Target, a SnoaL-like domain protein from Microbacteriaceae: MATTETYDIYDAATVPPVVAQYMVAQGDGTDPETIAQAFTSDAHVNDEGIDYNGEDGVRAWLNKTVGESTYTTTLTGQRQDGPDKWTVIAHLEGDFPGGVVDLPFRFTLRGDKIAKLIIAF

Starting antibody Fv: VH: EVQLVESGGGLMRPGGSLKLSCAASGFTVGSYLMSWVRQTPEKRLEWVAYIMPQSSTAYYADTEKGRFTISRDNAKNTLYLQLSSLKIEDTAMYYCVRRRFTLMLFEYWGQGTSVTVSS VL: DIKMTQSPSSMYASLGERVTFTCKASQDVKKYLSWFQQRPGKSPKTLIYRASNLADGVPSRFSGSGSGQDYSLTISSLEYEDMGVYFCLQERKNSATFGGGTKLELK

The two are predicted to dock like this:
């Protein structure tokens, strides 16, 4: 780790509602089509370097990544990076090798929807 | 263009040590989950080790625990596997693999470097 | 540890034939299962991840299915370039385990 990142303790009441709702829905069994409604029609997702663009791209990404989970997620950190930019830290614990990982979710919002989401370490 | 080039394999006697290298280009090795996988002469695939992104945290297969060390040098953009206390059953082609965590994907495989352990 | 069984170790098929590979886990792997192809003299190549997702650049004649302990890889119409060995891998548990492989040979 070349730099130290500093985050406030996560509090769902202090992040934009669409961010809090997405972070719950992506892991609680919510249908991918319902989750897709949180995104703008021209949204851009980058998941560990792979780009997914527009309605079709976001739906394809959700169908690949949302689903049955064998790990638990605790939201541990948040940071507002700009007027419409937020980072949330997901602490994952589970049976996968290593058992623990912290995964940043970086949102850019437009109105009450997600226009861009970057998921990268 | 993503490339992974393994080197450092060779012929060794039991009990010996060897350090394998995987030179990466087209991406920053420290930003990805990186893994070593080996293939025995019988063509069986076995995972060996992996190292977490942005971390020195590493995990090993049970049979190699204590004998092998995975590491990386971000300045050289290179992944390493230190093999120690070599056994005949360590004979294999060793592959460097770039992984994606969120997709559980073995994305890019190198060409491999051959390690032969014989007395 | 989760054991992965691939049987038989070899199978024969004709060009254009539908071919199905199977992989059985000793425990539920919850679709954390991947399929790989290794052509003669080449490195392994990922075909399928998370049981049913086609990796980039893999022809659409390949598909994966299954859940729980039982998984399948299907080639809808066999082509000459599909000759090689096919491996499954579970990553549900820490000890990530490959199957022993099934060699596909041309009749």
């Amino acid at each position: 780790m070349a730099t130290t990142e500093t985050y406030d303790i996560y509090d769902a009441a202090t992040v934009p509602p669409v961010v809090a709702q997405y972070m719950v829905a992506q892991g609680d069994g919510t249908d991918p089509e319902t989750i897709a409604q949180a995104f703008t029609s021209d949204a851009h997702v980058n998941d560990e370097g792979i780009d997914y663009n527009g309605e079709d791209g976001v739906r394809a990404w959700l169908n690949k990544t949302v689903g049955e989970s064998t790990y638990t997620t605790t939201l541990t950190g948040q940071r507002q990076d700009g007027p419409d930019k937020w980072t949330v830290i997901a602490h994952l614990e589970g049976d996968f090798p290593g058992g623990v990982v912290d995964l940043p979710f970086r949102f850019t919002l437009r109105g009450d929807k997600i226009a861009k989401l970057i998921i990268a370490f | 263009e993503v490339q992974l080039v393994e080197s450092g394999g060779g012929l060794m006697r039991p009990g010996g040590s060897l350090k394998l290298s995987c030179a990466a280009s087209g991406f920053t090795v420290g930003s990805y989950l990186m893994s070593w996988v080996r293939q025995t002469p019988e063509k069986r695939l076995e995972w060996v080790a992996y190292i977490m992104p942005q971390s020195s945290t590493a995990y090993y297969a049970d049979t190699e625990k204590g004998r092998f060390t995975i590491s990386r040098d971000n300045a050289k953009n290179t992944l390493y596997l230190q093999l120690s206390s070599l056994k005949i059953e360590d004979t294999a082609m060793y592959y460097c693999v770039r992984r994606r965590f969120t997709l559980m994907l073995f994305e890019y495989w190198g060409q491999g470097t051959s390690v032969t352990v014989s007395s | 540890d989760i054991k992965m069984t691939q049987s038989p170790s070899s199978m024969y098929a004709s060009l254009g034939e539908r071919v199905t590979f199977t992989c059985k886990a000793s425990q539920d792997v919850k679709k954390y299962l991947s399929w790989f192809q290794q052509r003669p003299g080449k490195s392994p190549k990922t075909l399928i991840y998370r049981a049913s997702n086609l990796a980039d650049g893999v022809p659409s004649r390949f598909s994966g299915s299954g859940s729980g302990q039982d998984y399948s890889l299907t080639i809808s119409s066999l082509e000459y370039e599909d000759m090689g060995v096919y491996f499954c891998l579970q990553e549900r548990k820490n000890s990530a385990t490959f199957g022993g492989g099934t060699k596909l040979e041309l009749k």

The site includes a loop running from D95 through F96 and P97 to G98 and G99, the acidic pair D47 and E48 with I50 nearby, the hydrophobic residues L92, V101, L103 and F121, and a polar stretch around E68 and T70. Initially, CDR-H3 reaches the acidic pair and the hydrophobic residues, CDR-H2 covers P97, G98, V101 and F121, and the light chain meets T70 and D95.

Antibody residues carry H: or L: and are numbered sequentially along each chain, while target residues have no prefix. All structures and binding verdicts here are computed predictions, with nothing measured. Each mutant is built on and compared with the template, meaning the best design so far.

The first mutant is L:K30H, replacing a CDR-L1 lysine that rests against T70. Predicted binding is unchanged. The histidine only grazes E68, so the original contact with T70 seems to contribute little.

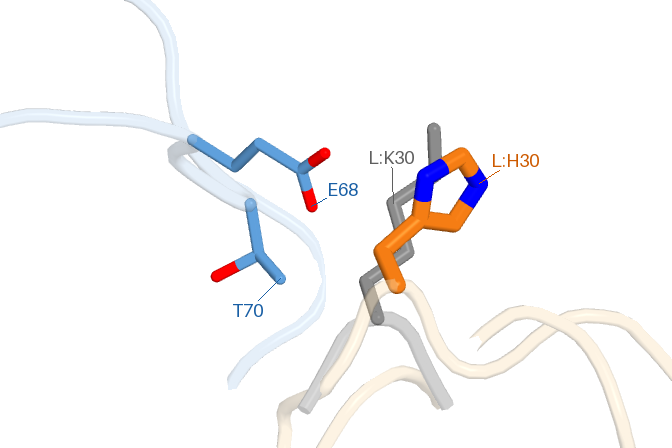
L:K30H near E68 and T70, with the old side chain in gray, the new one in orange and target residues in blue. These views use one predicted model apiece and draw its polar contacts as dashes; the text counts only contacts that most of the models share.

H:Y50F/M52G alters CDR-H2, where the tyrosine lies against P97 and hydrogen bonds to the G98 backbone, and the methionine touches V101. The pair makes no real difference to predicted binding. H:F50 lacks the hydroxyl but still covers P97 and G98, while H:G52 has no steady contact. Elsewhere, H:F101 reaches L103, L:E91 meets P97, and L:R92 loses its salt bridge to D95. The new packing may offset the losses.

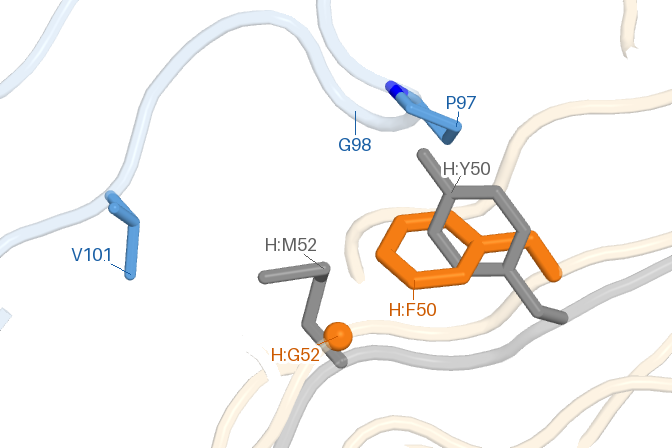
H:Y50F/M52G with P97, G98 and V101.

H:Y59S shortens another CDR-H2 tyrosine, which sits against G98 and hydrogen bonds to its backbone. Predicted binding stays level. The serine contacts P97 and H:M52 picks up F96 and P97, while the contacts of H:T102 with D47 and L:R92 with D95 are partly lost. The loop apparently accommodates more than one packing arrangement.

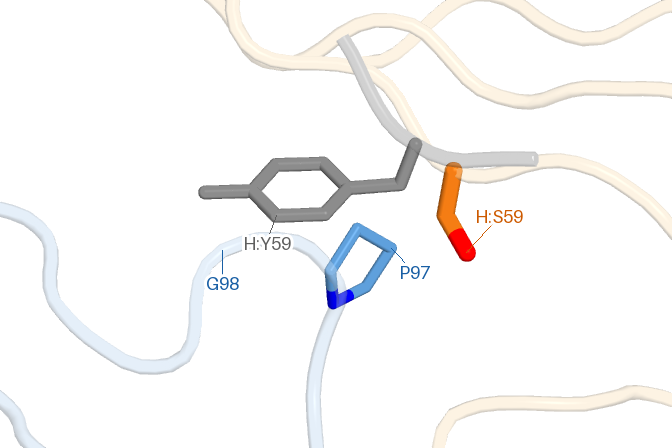
H:Y59S beside P97 and G98.

H:Y59N exchanges that same tyrosine, the partner of G98, for an amide. Again, predicted binding is unchanged. The asparagine just brushes P97, and H:T102 no longer nestles against D47. Together with the serine, this suggests that neither the ring nor its hydrogen bond is essential.

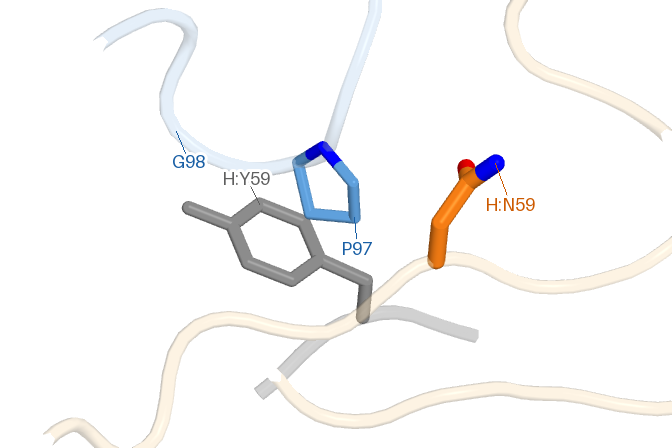
H:Y59N beside P97 and G98.

Next is H:P53V/F101Y with L:K30H. The proline touches F121 and the lysine T70. The phenylalanine, in CDR-H3, sits among L92, F96, V101 and F121, with its backbone hydrogen bonded to E48. Predicted binding is reduced. The complex cannot be placed reliably, so there are no new contacts to interpret. Since L:K30H was neutral alone, suspicion falls on the heavy chain: a hydroxyl could be costly in hydrophobic surroundings, or losing proline could loosen CDR-H2.

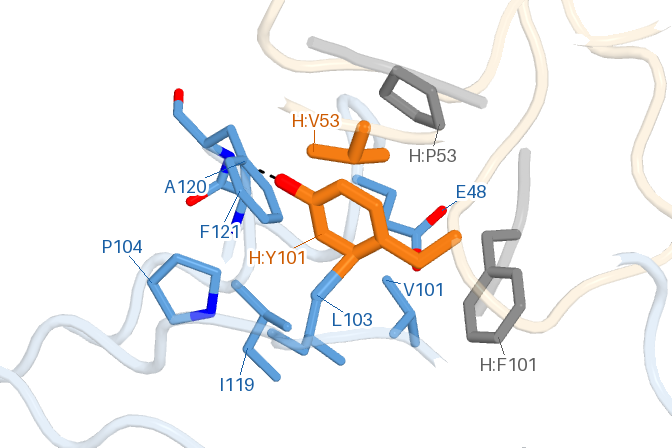
H:P53V and H:F101Y with target residues including E48, V101, L103 and F121.

H:F101I changes only the phenylalanine that contacts L92, F96, V101, F121 and E48. Predicted binding is improved, and this mutant becomes the template. The isoleucine keeps F96 and F121, H:L33 now meets P97, and H:M52 meets P97 and G98. This comes despite the loss of its own backbone bond to E48 and some of H:T102's hold on the acidic pair. A smaller, branched hydrophobe probably lets the neighbouring loops settle closer to the target.

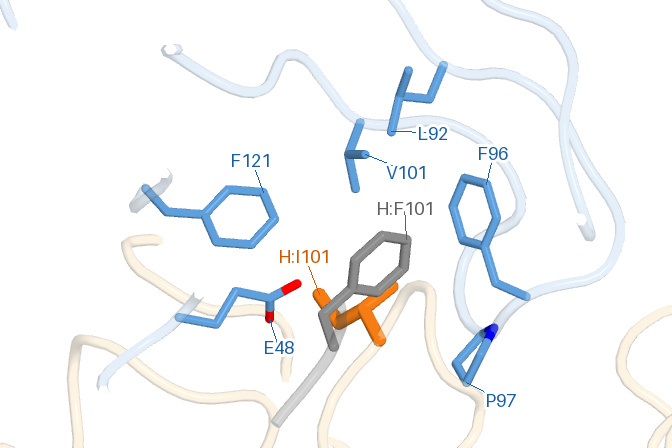
H:F101I among E48, L92, F96, P97, V101 and F121.

H:A58S adds a hydroxyl to a CDR-H2 residue with no steady target contact. Predicted binding does not move. The serine also stays clear of the target, which likely explains the indifference.

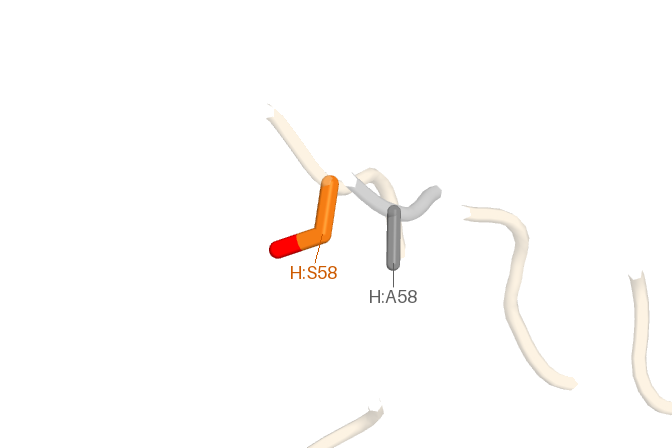
H:A58S, with no target residue close enough to draw.

H:R100Q/M104G comes with L:E91N. In the template, the arginine forms a salt bridge with D47, hydrogen bonds to its backbone and leans on E48 and I50. The methionine touches T70 and F96, and the glutamate skims D95 and P97. The combination improves predicted binding and is carried forward.

H:Q100 lies against E48 and bonds to its backbone, H:G104 has no steady contact, and L:N91 remains peripheral. The backbones of H:I101 and H:T102 regain their hydrogen bonds to E48, and H:Y32 meets G49, although H:L33 and H:M52 leave P97 and L:K30 loses a salt bridge to D95. Less bulk may let CDR-H3 seat better on E48, and removing a negative charge near D95 may help. No edit can be credited individually.

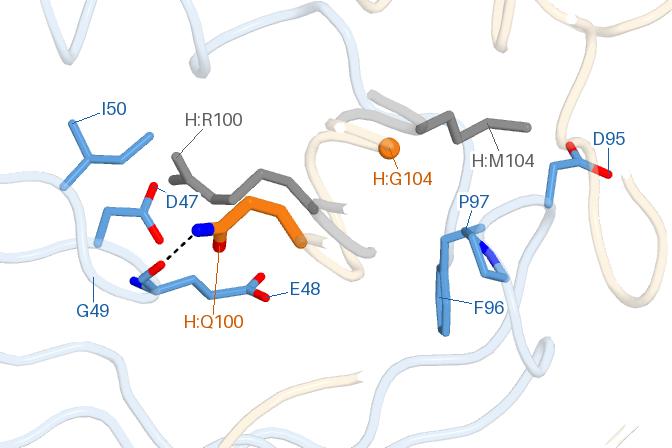
H:R100Q/M104G with D47 through I50 and D95 through P97.

H:L33F/R98Y introduces aromatic rings at a leucine that only grazes P97 and an arginine that only grazes G49. Predicted binding is sharply reduced. No dependable binding arrangement emerges, so contacts cannot explain the drop. The rings might crowd the interface, or losing the arginine at the base of CDR-H3 might change the loop's shape.

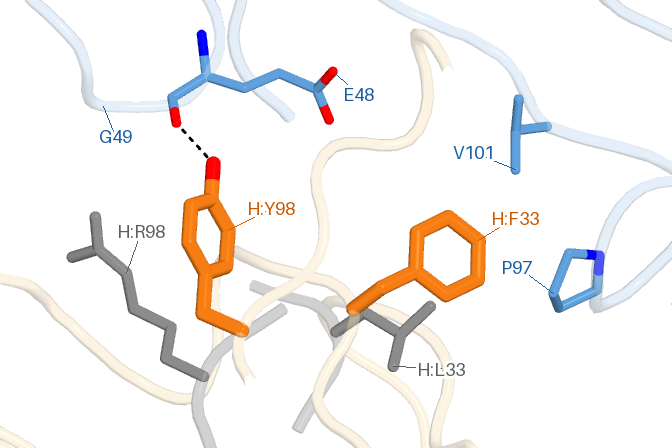
H:L33F/R98Y near E48, G49, P97 and V101.

In L:Y32V/R92K, the outgoing tyrosine hydrogen bonds to T70 and lies across T70, D95 and F96, while the arginine rests on D95 and forms a salt bridge with it. The result is no appreciable change in predicted binding. The valine keeps only T70 and the lysine hardly reaches D95, from which L:K30 and L:K93 also pull back. In possible compensation, L:R50 hydrogen bonds to T70, and H:L33 and H:M52 return to P97.

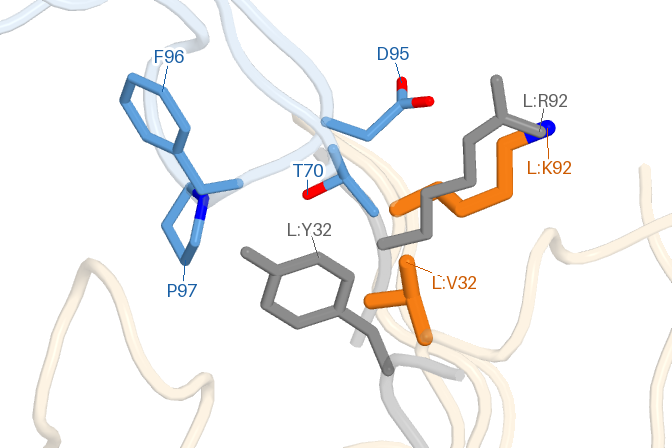
L:Y32V/R92K with T70, D95, F96 and P97.

L:Y32D/N94Q replaces the same tyrosine over T70, D95 and F96, along with an asparagine that skims G98 and G99. Predicted binding holds steady. The aspartate makes only glancing contact with T70, as does the glutamine with G98. H:L33 and H:M52 again gain P97, while H:I101 loses V101 and some light-chain contacts with D95 disappear. Even an acid is tolerated here, perhaps because the heavy chain takes up the slack.

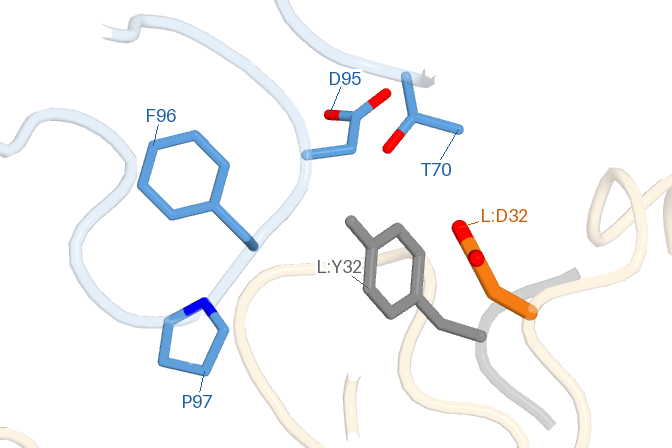
L:Y32D with T70, D95, F96 and P97.

L:K93R swaps a CDR-L3 lysine that rests on D95 and makes backbone-to-backbone hydrogen bonds with D95 and G98. Predicted binding is unchanged. The arginine keeps all of these and adds a salt bridge to D95 and a hydrogen bond to the G94 backbone. Such polar contacts may barely repay the cost of displacing water.

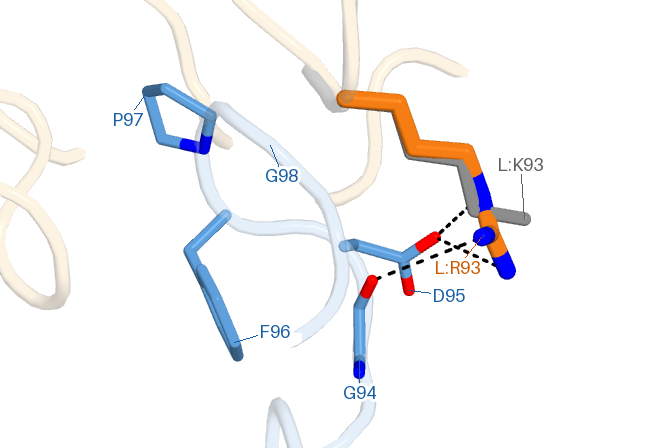
L:K93R alongside the target segment from G94 to G98.

H:Q54E/I101F/T102S brings phenylalanine back between other changes in CDR-H2 and CDR-H3. The glutamine touches F121 and hydrogen bonds to its backbone, the isoleucine contacts F96, V101 and F121, and the threonine touches Y71. Both CDR-H3 residues hydrogen bond to E48. Predicted binding is reduced by a wide margin.

H:E54 stays against F121 but loses the hydrogen bond, as expected if an amide donor was needed. H:S102 keeps E48 but loses Y71, and H:Y50 comes off P97. H:F101 touches more of the target than isoleucine did, adding L103, so more contact evidently need not mean a better fit. The earlier single edit suggests that phenylalanine accounts for some of the loss, but the shares are unknown.

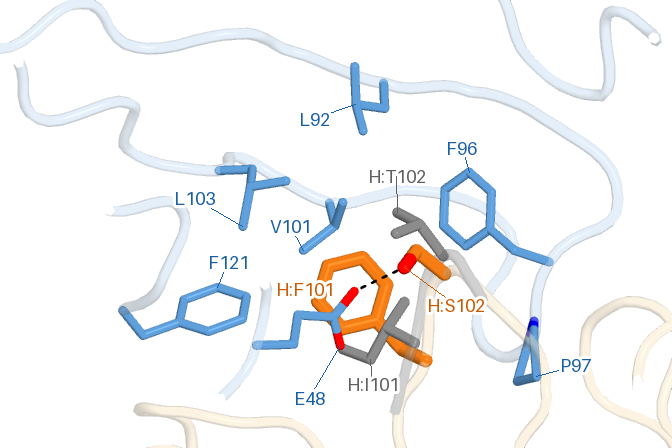
H:I101F/T102S with target residues including E48, F96, V101, L103 and F121.

H:E107L is paired with L:Y32W. The glutamate, in CDR-H3, sits at the fringe of E48 and I50, and the tyrosine covers T70, D95 and F96 while hydrogen bonding to T70. Predicted binding is improved, making this the new template. H:L107 settles against I50, and L:W32 preserves the tyrosine's contacts. H:L33 and H:M52 regain P97, while H:Q100 loses its bond to the E48 backbone and L:K30 leaves D95. Trading an acid near E48 for a hydrophobic partner for I50 is a plausible cause, though the larger tryptophan could also contribute.

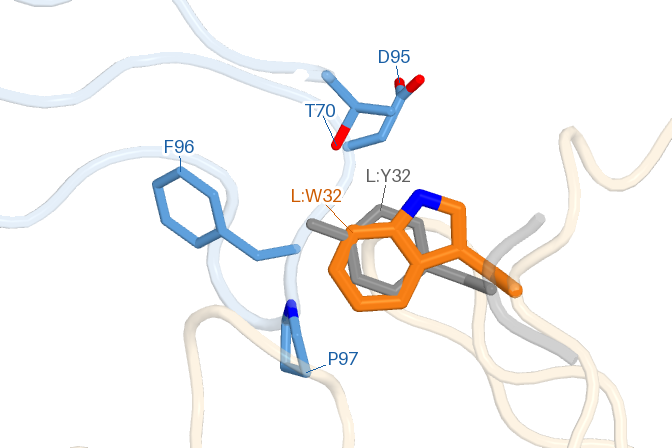
L:Y32W against T70, D95, F96 and P97.

H:S31K/S55G changes a CDR-H1 serine that just brushes F121 and a CDR-H2 serine with no steady contact. Predicted binding remains where it was. The lysine likewise only brushes F121 and the glycine stays out of contact, so both positions appear too peripheral for these edits to matter.

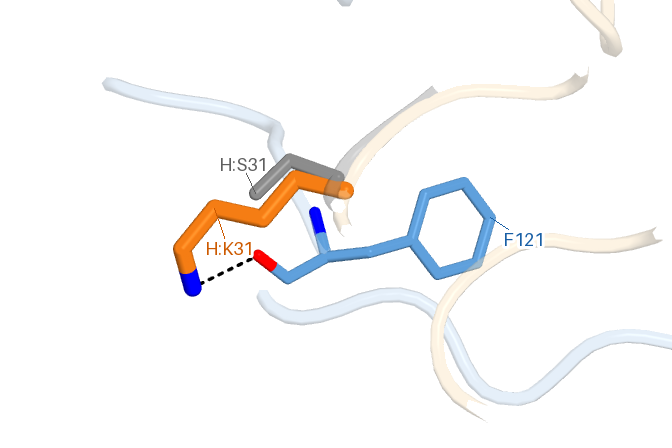
H:S31K near F121.

The best design overall carries H:R100Q/F101I/M104G/E107L and L:Y32W/E91N. Its predicted binding is greatly improved over the start, and its interface is modelled with confidence.

Final Fv: VH: EVQLVESGGGLMRPGGSLKLSCAASGFTVGSYLMSWVRQTPEKRLEWVAYIMPQSSTAYYADTEKGRFTISRDNAKNTLYLQLSSLKIEDTAMYYCVRRQITLGLFLYWGQGTSVTVSS VL: DIKMTQSPSSMYASLGERVTFTCKASQDVKKWLSWFQQRPGKSPKTLIYRASNLADGVPSRFSGSGSGQDYSLTISSLEYEDMGVYFCLQNRKNSATFGGGTKLELK

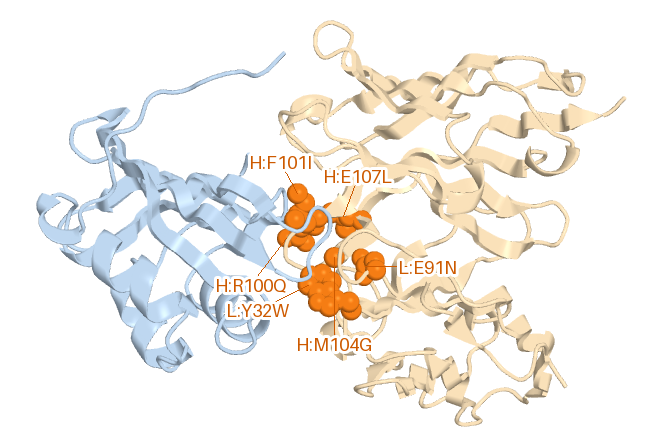
The final complex, with the target in pale blue, the binder in pale orange and side chains that differ from the start as orange spheres.

The predictions favor a compact hydrophobe at H:101 against F96, V101 and F121, and this preference for isoleucine over phenylalanine is the only gain traced to a single edit. Around it, they favor hydrogen bonds to E48 from the CDR-H3 backbone and H:T102. From combined edits, they also favor a neutral amide at H:100, little bulk at H:104, leucine at H:107 against I50, and neutral residues in place of the glutamates near E48 and D95.

In the final model, H:L33, H:Y50 and H:M52 cover P97, and H:P53 and H:Q54 hold F121. On the light chain, L:W32 spans T70, D95 and F96, L:R92 and L:K93 engage D95, and L:K31 pairs with E68. Substitutions at L:32, L:92 and L:93 are tolerated, as they are at H:50, H:52 and H:59, and an extra salt bridge to D95 brings no predicted gain.

The predictions argue against returning to a ring at H:101. They also counsel caution with aromatics at H:33 and H:98, loss of H:P53, an acid at H:54 and serine at H:102, although each of those lowers predicted binding in company with other edits and is untested alone.